# Mutating a Minibinder Against a STAS-like Domain

The target is a STAS-like domain-containing protein from Lactobacillaceae.

Target sequence: MKKIELSFDSSLRGLVGFSYGKENFKEQVENQVNSNFDEEIEIIFPDNITRIASSFTQGFFNKLISTYGYYDVIKHVTVKTQSDGLTRRVFKGLE

Starting binder sequence: SLGLSPEEMVALLAKASPESRARLRAQIGSANPKDIVQAYLELKNDPEAAEDPEWDREAMRLIEELVREAQ

The two are predicted to dock like this:
Amino acid sequence: MKKIELSFDSSLRGLVGFSYGKENFKEQVENQVNSNFDEEIEIIFPDNITRIASSFTQGFFNKLISTYGYYDVIKHVTVKTQSDGLTRRVFKGLE
Amino acid sequence: SLGLSPEEMVALLAKASPESRARLRAQIGSANPKDIVQAYLELKNDPEAAEDPEWDREAMRLIEELVREAQ
């Protein structure tokens, strides 16, 4: 399992926006996912993030889902946040 | 409360000054008008998702302020 720790400005508490999500995936994740998507990955949000809007989630995972399909993404990708509630809402935002 | 369609809000936020864009980036990470309006609607319509409700209110207040200023 590969762990990818996301980085954001330490003053930022909430993440919103499809375009912002896409940008962050491209800048922080894309180069670490191998082309055959055969490695499980864990995406780790820093503890200062307390809100992740579904728009951010949709943008962030857009390339993975469009490339590999929803079911392969949820099979290979896990998310860690500061709370179980926030983590569940990230996955709910992918549906 | 604003009486505007999402499309009208997008158009108004597209005119945001550099100062307004900096405020949006600092508060919510994005200054893209479509992102902002989509987020505004999500924050407004799903308050139970807020682990920090004060942050949600601050974000919505800023978005509403900037939309009103652009009118």
């Amino acid at each position: 399992m590969k762990k990818i720790e996301l980085s954001f400005d330490s003053s930022l508490r909430g993440l919103v926006g499809f375009s912002y999500g896409k940008e962050n995936f491209k800048e922080q994740v894309e180069n670490q996912v191998n082309s055959n998507f055969d490695e499980e990955i864990e995406i780790i949000f820093p503890d200062n993030i307390t809100r992740i809007a579904s728009s951010f989630t949709q943008g962030f995972f857009n390339k993975l889902i469009s490339t590999y399909g929803y079911y392969d993404v949820i099979k290979h990708v896990t998310v860690k946040t500061q709370s179980d509630g926030l983590t569940r809402r990230v996955f709910k935002g992918l549906e | 409360s604003l009486g505007l369609s999402p499309e009208e809000m997008v158009a108004l936020l597209a005119k945001a000054s550099p100062e307004s864009r900096a405020r949006l980036r600092a508060q919510i990470g994005s200054a893209n008008p479509k992102d902002i309006v989509q987020a505004y609607l999500e924050l407004k319509n799903d308050p139970e998702a807020a682990e920090d409700p004060e942050w949600d209110r601050e974000a919505m207040r800023l978005i509403e302020e900037l939309v009103r200023e652009a009118q």

All structures and binding effects described here are computational predictions rather than laboratory measurements.

## Round 1

Two mutations are made to the binder: glycine 29 to alanine and glutamate 42 to serine. The predicted outcome for binding is a steep decline from the parent, the best design so far.

In the parent, Glu42 on helix 3 lies against target Ala53 and hydrogen-bonds to Ser54, including its backbone. Gly29, in a loop, only grazes target Leu12 and Tyr20. The mutant cannot be placed reliably on the target. Serine may be too short to replace glutamate, but either mutation could be responsible. Both are discarded.

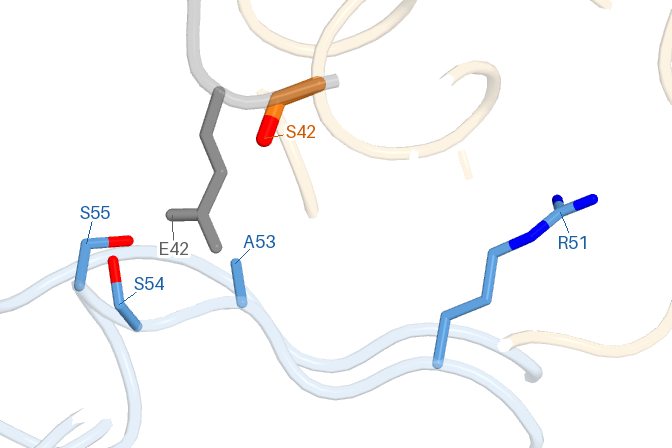
Glutamate 42 to serine near target Arg51, Ala53, Ser54 and Ser55, with the old side chain gray, the new one orange and target residues blue. Throughout, dashed lines are the polar contacts of just the one model drawn; some don't hold up in repeat predictions, and the text doesn't count them.

## Round 2

The verdict on glutamine 38 to serine with alanine 49 to glutamate: improved predicted binding.

Both positions loosen their own contacts, Ser38 on helix 3 with target Ser55 and loop residue Glu49 with target Arg89. The gains lie elsewhere: binder Glu42 hydrogen-bonds to the backbone of target Ser55, binder Asp52 to target Thr50, and binder Trp55 meets target Val16. Extra negative charge may also suit this arginine-rich surface. The pair is carried into the new parent.

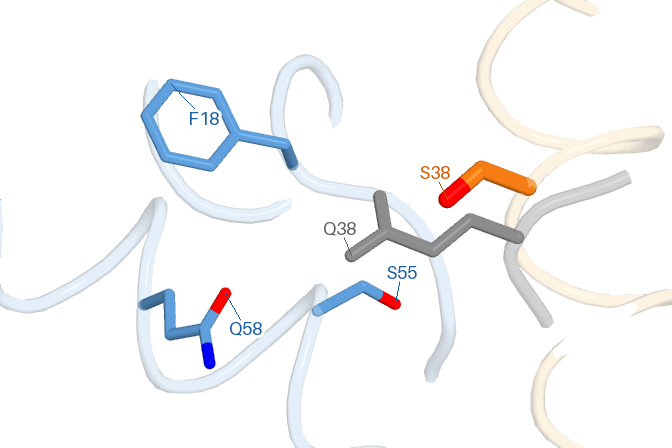
Glutamine 38 to serine, with target Phe18, Ser55 and Gln58.

## Round 3

Mutating glutamate 42 to glutamine and aspartate 52 to tyrosine makes modelled binding much weaker.

The parent's Glu42 hydrogen-bonds to target Ser54 and Ser55, while its loop residue Asp52 forms a salt bridge with target Arg13 and a hydrogen bond with Thr50. The mutant has no dependable binding pose. Removing both carboxylates plausibly weakens two polar anchors at once, and the parent is kept.

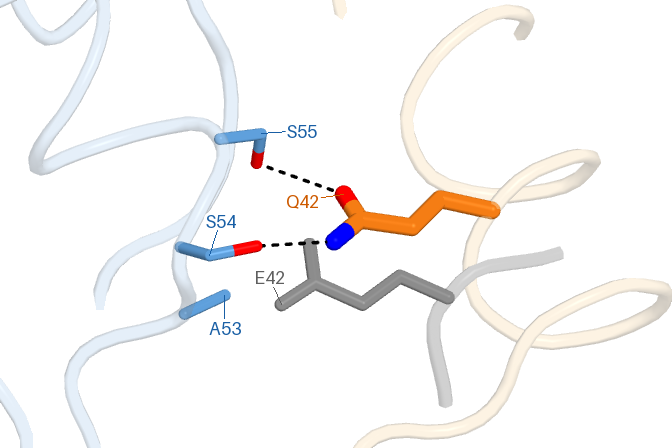
Glutamate 42 to glutamine, with target Ala53, Ser54 and Ser55.

## Round 4

The binder with glutamate 42 to asparagine and aspartate 52 to glutamine is expected to bind far less avidly than the parent.

Amides can still hydrogen-bond, but they cannot form a salt bridge with target Arg13, and these two also differ in reach from the acids they replace. No trustworthy complex emerges. Polarity alone appears insufficient at one or both positions, so neither mutation is retained.

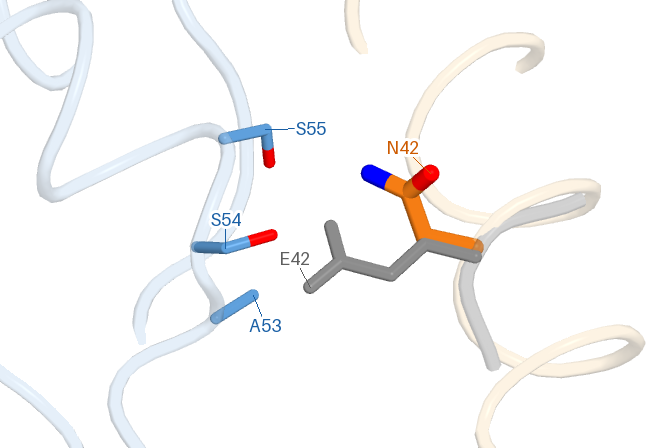
Glutamate 42 to asparagine, with target Ala53, Ser54 and Ser55.

## Round 5

Following serine 20 to aspartate, predicted affinity decreases relative to the parent.

Position 20, on helix 2, makes no lasting contact with the target in either form. Binder Glu51 gains a salt bridge with target Arg89, while binder Asp52 stops resting against target Thr50. These distant shifts do not clearly explain the decline. The parent stands.

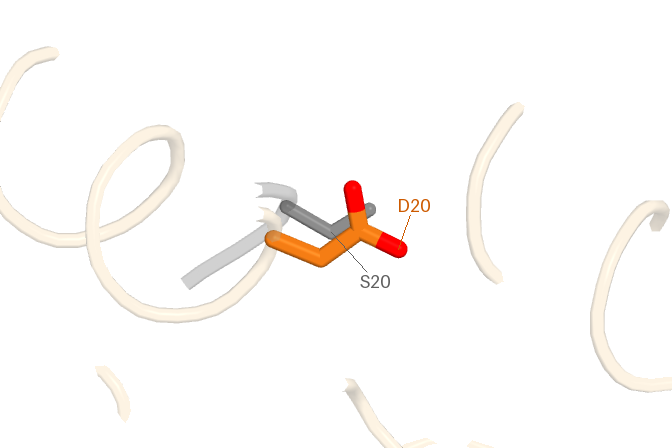
Serine 20 to aspartate, with no target residue close enough to draw.

## Round 6

The binder receives glutamate 42 to tyrosine and glutamate 51 to phenylalanine. The computed outcome is a large decline in binding.

The parent's loop residue Glu51 hydrogen-bonds to target Ser83 and the backbone of Leu86, which phenylalanine's ring cannot do. Tyrosine puts a bulky ring where Glu42 meets target Ser54 and Ser55. The pose becomes uncertain, perhaps through lost hydrogen bonds, crowding or both, and the pair is dropped.

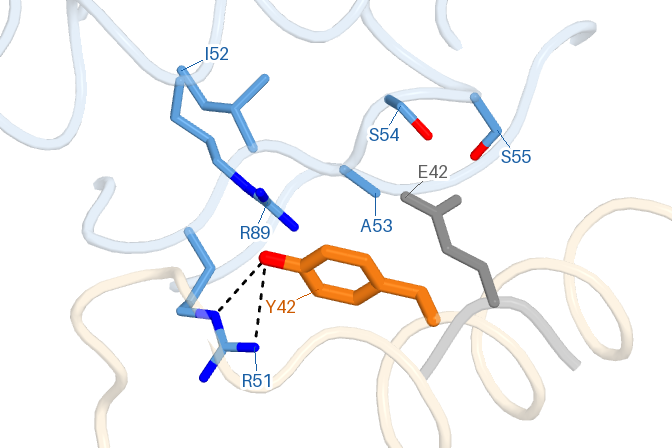
Glutamate 42 to tyrosine, with target Arg51, Ile52, Ala53, Ser54, Ser55 and Arg89.

## Round 7

The verdict on glutamine 27 to tyrosine with aspartate 52 to tryptophan: much poorer predicted binding.

Gln27, on helix 2, only brushes target Leu12 and Gly14, whereas Asp52 engages target Arg13 and Thr50. Replacing that small acid with a large, uncharged ring is a plausible cause, although Tyr27 may contribute. With no reliable pose, the new contacts are unknown. The parent is unchanged.

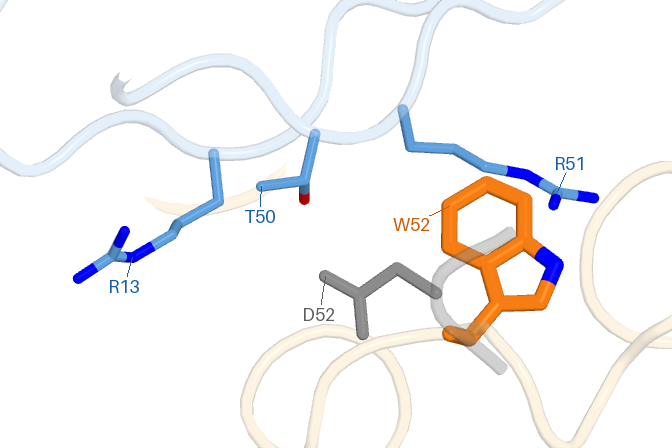
Aspartate 52 to tryptophan, with target Arg13, Thr50 and Arg51.

## Round 8

Mutating isoleucine 28 to alanine and serine 38 to glutamine makes modelled binding stronger.

Ala28, on helix 2, keeps isoleucine's contact with target Val16 and adds a backbone-to-backbone hydrogen bond to it. Losing the branched side chain may let the main chains align better. The restored Gln38 again lies against target Ser55, and binder Glu51 gains a salt bridge with target Arg89. The mutations share the credit, and both enter the parent.

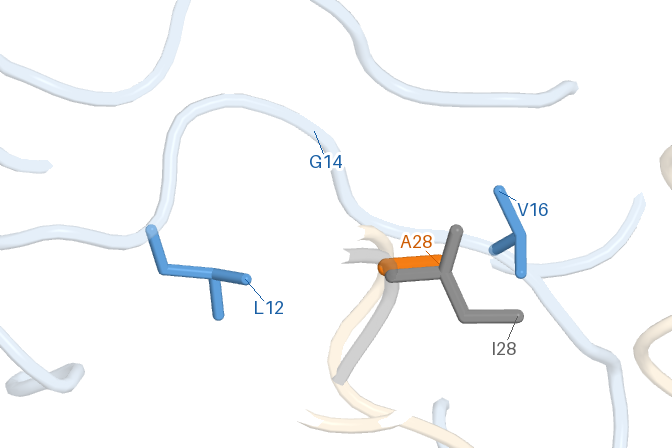
Isoleucine 28 to alanine, with target Leu12, Gly14 and Val16.

## Round 9

With serine 20 to aspartate, now made in the updated parent, the binder is expected to bind far less avidly.

Ser20 has no persistent target contact to lose, yet the mutant cannot be positioned with confidence. The contacts offer no explanation, and the mutation is set aside.

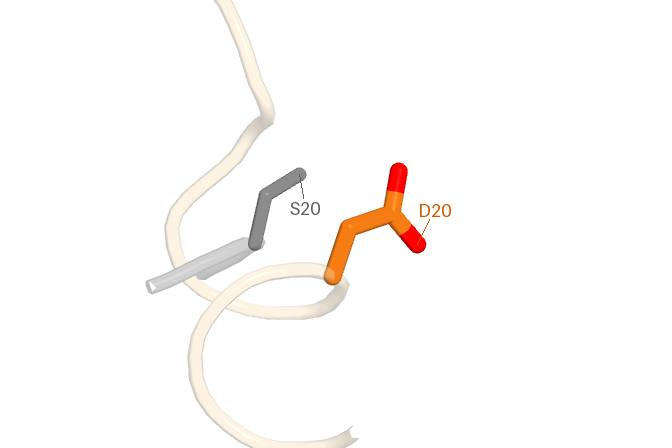
Serine 20 to aspartate, with no target residue within drawing range.

## Round 10

After alanine 28 to histidine and glutamate 58 to aspartate, predicted affinity falls below that of the parent.

His28 preserves both the backbone hydrogen bond and the packing with target Val16. On helix 4, however, Asp58 loses the salt bridge that Glu58 makes with target Arg13, probably because it is one methylene shorter. Other contacts also shift, including the loss of binder Ser30 against target Tyr20, so the salt bridge may be only part of the cost. Neither mutation is kept.

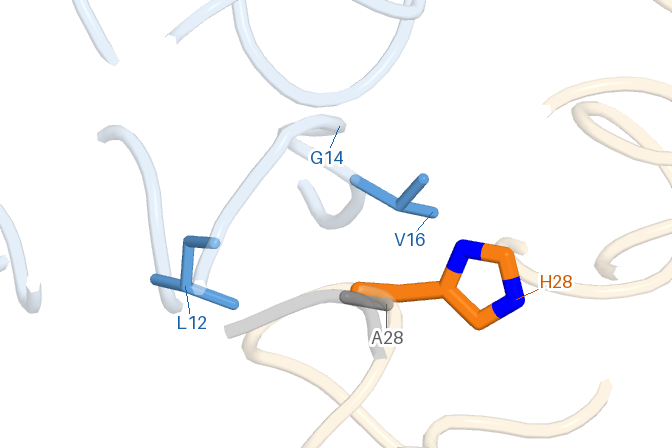
Alanine 28 to histidine, with target Leu12, Gly14 and Val16.

## Round 11

Two mutations are made: alanine 26 to isoleucine and glycine 29 to histidine. The predicted outcome is a sharp decline in binding.

In the parent, Ala26 on helix 2 skims target Leu12, and Gly29 skims Leu12, Gly14 and Tyr20. The mutant finds no convincing pose. As in round 1, the loop may need glycine's small size or backbone flexibility, though both tests include a second mutation. The parent stays.

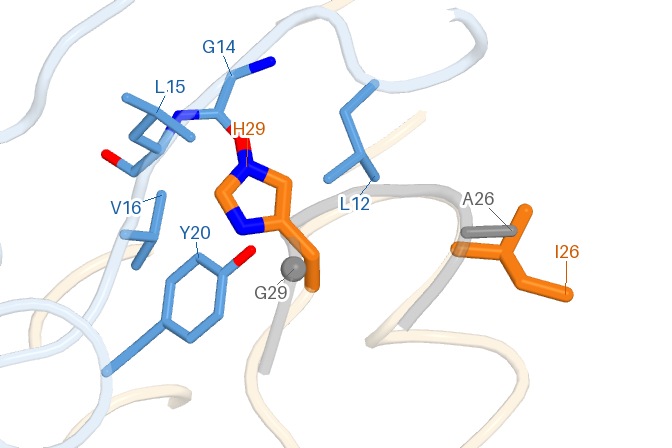
Glycine 29 to histidine and alanine 26 to isoleucine, with target Leu12, Gly14, Leu15, Val16 and Tyr20.

## Round 12

The verdict on alanine 26 to leucine with leucine 43 to phenylalanine: much poorer computed binding.

Leu26 makes no more of target Leu12 than alanine does. On helix 3, Phe43 presses against target Arg51 and Ala53, where leucine only grazes Arg51, while binder Gln38 loses its contact with target Ser55. The ring may disturb how the helix sits, but the contacts hardly account for so large a loss. The pair is discarded.

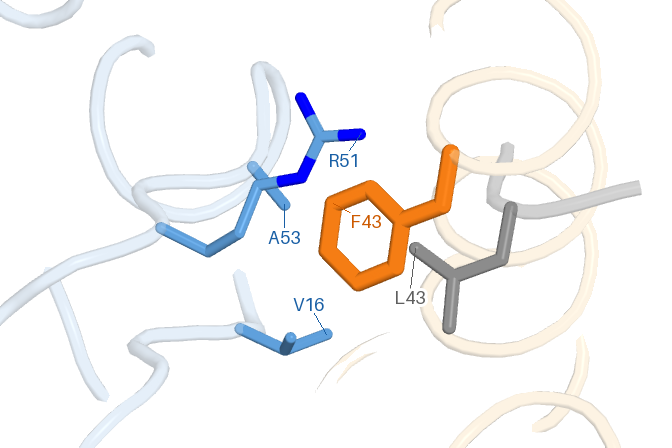
Leucine 43 to phenylalanine, with target Val16, Arg51 and Ala53.

## Round 13

Mutating lysine 34 to glutamate and glutamate 49 to proline leaves predicted binding essentially no different.

Position 34, on helix 3, has no stable target contact either way, and Pro49 remains at the fringe of target Arg89. That arginine trades its salt bridge with binder Glu51 for one with binder Asp46, which may offset small packing losses elsewhere. With no clear gain, the parent is retained.

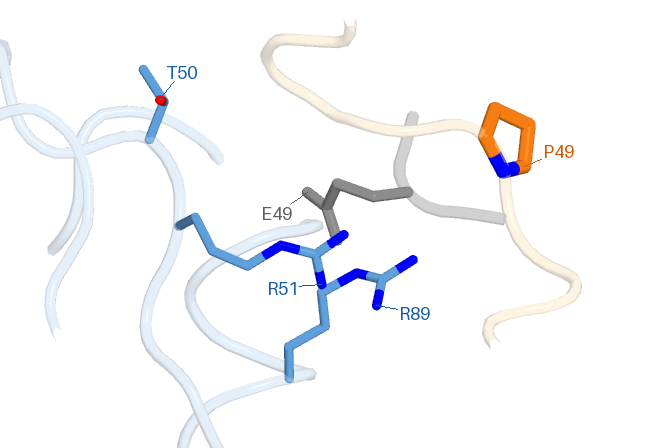
Glutamate 49 to proline, with target Thr50, Arg51 and Arg89.

## Round 14

The binder with glutamine 27 to arginine is expected to bind much less avidly than the parent.

Like glutamine, Arg27 makes only glancing contact with target Leu12 and Gly14. Elsewhere, binder Asp46 gains a salt bridge with target Arg89, but binder Ser30, Gln38 and Glu42 lose packing against target Tyr20, Ser55 and Ala53, respectively. A larger side chain may fit poorly here, and a positive one could also be repelled by target Arg13. Gln27 stays.

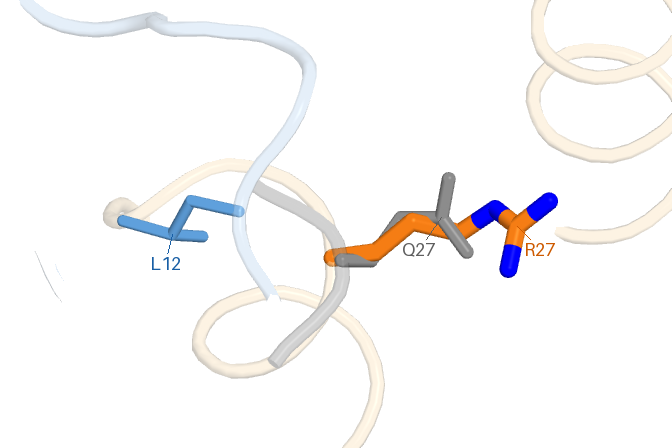
Glutamine 27 to arginine, with target Leu12.

## Round 15

Following aspartate 56 to methionine, modelled affinity decreases greatly relative to the parent.

Asp56, on helix 4, lies against target Arg51 and forms a salt bridge with it. Methionine offers packing but no charge, and the complex is no longer reliably predicted. Because this is a single mutation, it strongly suggests that the ion pair matters. The parent keeps Asp56.

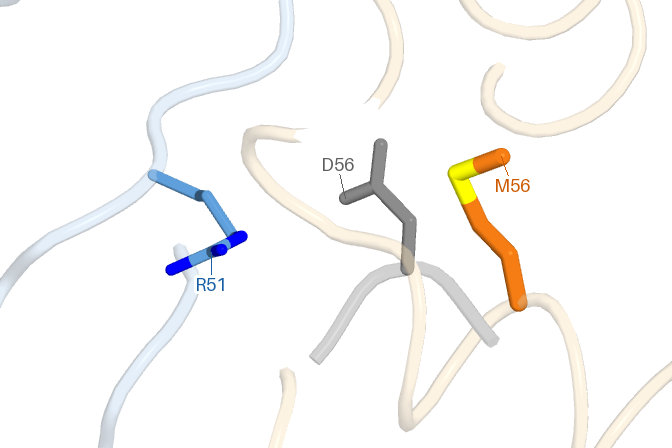
Aspartate 56 to methionine, with target Arg51.

## Round 16

The binder receives serine 20 to aspartate and alanine 28 to phenylalanine. The predicted outcome for binding is an improvement.

Phe28 keeps the backbone hydrogen bond and packing with target Val16, and binder Ser30 adds a hydrogen bond to the same residue's backbone. Helix 3 exchanges contacts: Asp35 and Leu43 settle against target Ser55 and Arg51, while Gln38 and Glu42 lose packing. Asp20 still makes no steady contact.

Since Asp20 alone lowers predicted binding in two earlier parents, Phe28 is the likelier contributor, perhaps by covering the hydrophobic valine, but it is never tested alone. Both mutations are carried forward.

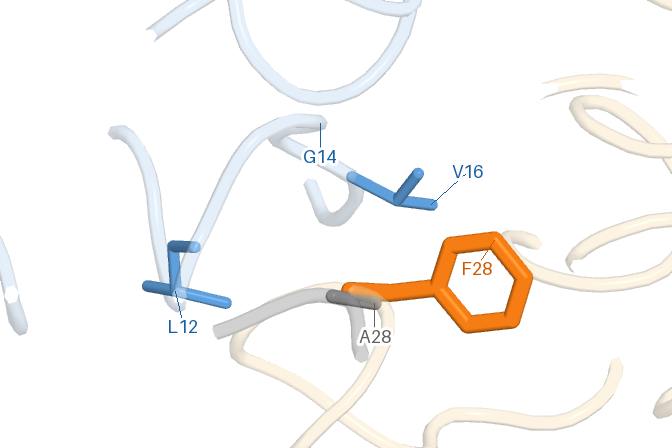
Alanine 28 to phenylalanine, with target Leu12, Gly14 and Val16.

## Round 17

The verdict on leucine 43 to isoleucine: improved computed binding.

Both isomers rest against target Arg51, so the difference is one of shape. Binder Asp52 regains its hydrogen bond to target Thr50 and binder Glu58 its salt bridge with target Arg13, while binder Glu51 gives up packing on target Thr50 and Gln82. Isoleucine's branching may seat the following loop and helix more favorably. This design becomes the parent.

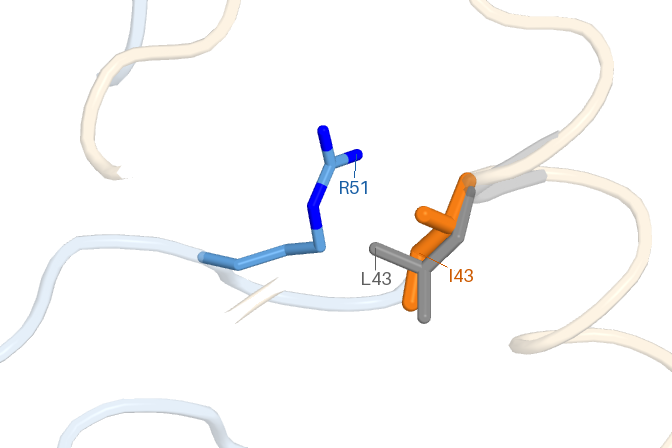
Leucine 43 to isoleucine, with target Arg51.

## Round 18

Mutating glutamate 42 to lysine makes predicted binding far weaker.

Lys42 loses both kinds of hydrogen bond to target Ser54 and scarcely reaches it. Serine 54 lies at the start of a target helix, where backbone NH groups favor an acceptor such as a carboxylate; lysine's amino group can only donate. Binder Ser30, Asp35 and Ile43 also lose contacts with target Val16, Ser55 and Arg51, respectively, suggesting that Glu42 helps position the wider interface. Glu42 is retained.

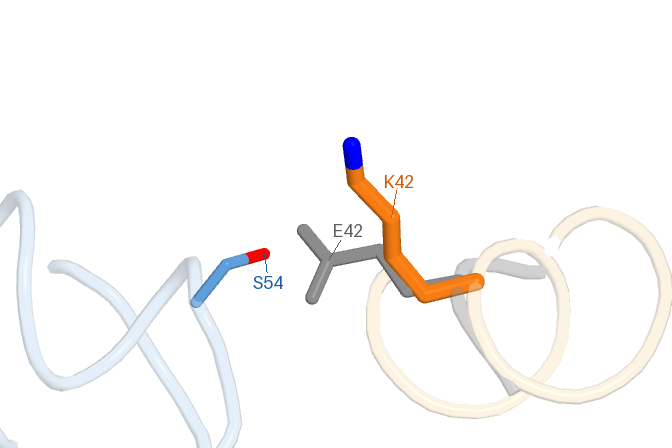
Glutamate 42 to lysine, with target Ser54 and the old binder superimposed on the new pose.

## Round 19

The binder with arginine 25 to isoleucine and glutamate 42 to glutamine is expected to bind much less avidly than the parent.

Position 25, on helix 2, stays at the margin of target Leu12. Gln42 keeps the hydrogen bonds to target Ser54, yet binder Ser30, Asp35 and Ile43 lose the same contacts as in round 18. This hints that the negative charge matters beyond hydrogen bonding, although Ile25 may share the blame. The parent is kept.

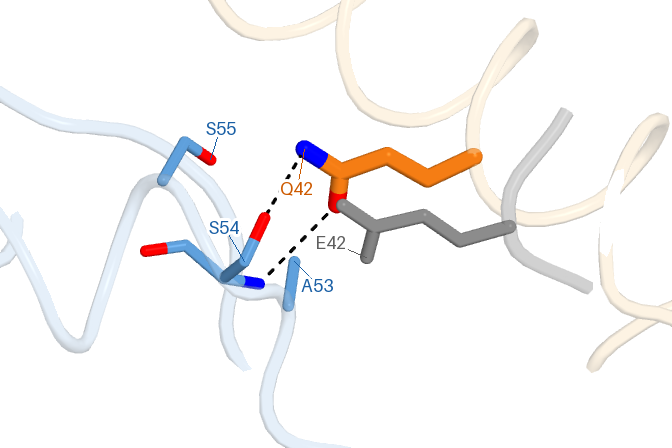
Glutamate 42 to glutamine, with target Ala53, Ser54 and Ser55.

## The final design

The best design is that of round 17. It has a confidently modelled interface and is predicted to bind far better than the starting binder. It differs by four mutations: serine 20 to aspartate, isoleucine 28 to phenylalanine, leucine 43 to isoleucine and alanine 49 to glutamate.

Final binder sequence: SLGLSPEEMVALLAKASPEDRARLRAQFGSANPKDIVQAYLEIKNDPEEAEDPEWDREAMRLIEELVREAQ

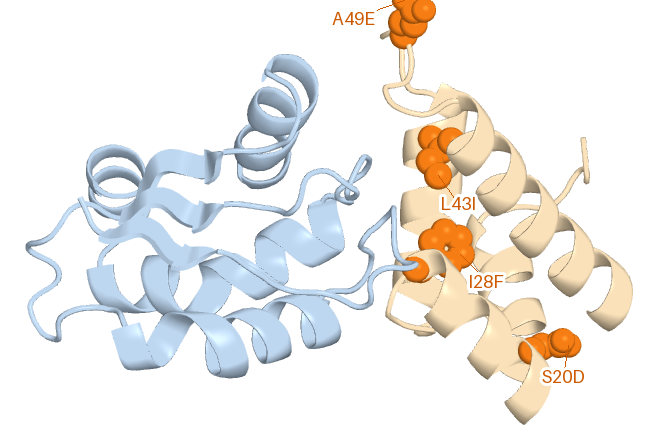
The final complex, with the target pale blue, the binder pale orange and the side chains that differ from the start as orange spheres.

## What the target wants

The predictions favor acidic side chains facing the target's arginines. Binder Asp52 and Glu58 pair with target Arg13, binder Asp46 and Asp56 with target Arg51, and binder Asp46, Glu48 and Glu51 with target Arg89, with Glu48 also reaching Arg88. Binder Glu42 accepts hydrogen bonds from target Ser54. The evidence is most direct for Glu42 and Asp56, where single mutations cause large predicted losses.

The predictions also favor packing and backbone hydrogen bonds around target Val16. Binder Phe28 supplies both, supported by the hydrogen bond from Ser30 and packing from Ala39, while binder Asp35 hydrogen-bonds to the backbone of target Phe18. Against target Arg51, isoleucine is preferred to leucine at binder position 43, and binder Trp55 spans target Arg13, Gly14 and Arg51.

The predictions argue against neutralizing or reversing the anchoring acids, and against arginine at position 27. More tentatively, because the evidence comes from paired mutations, they disfavor shortening Glu58, replacing Gly29, enlarging Ala26 and placing an aromatic ring at position 43.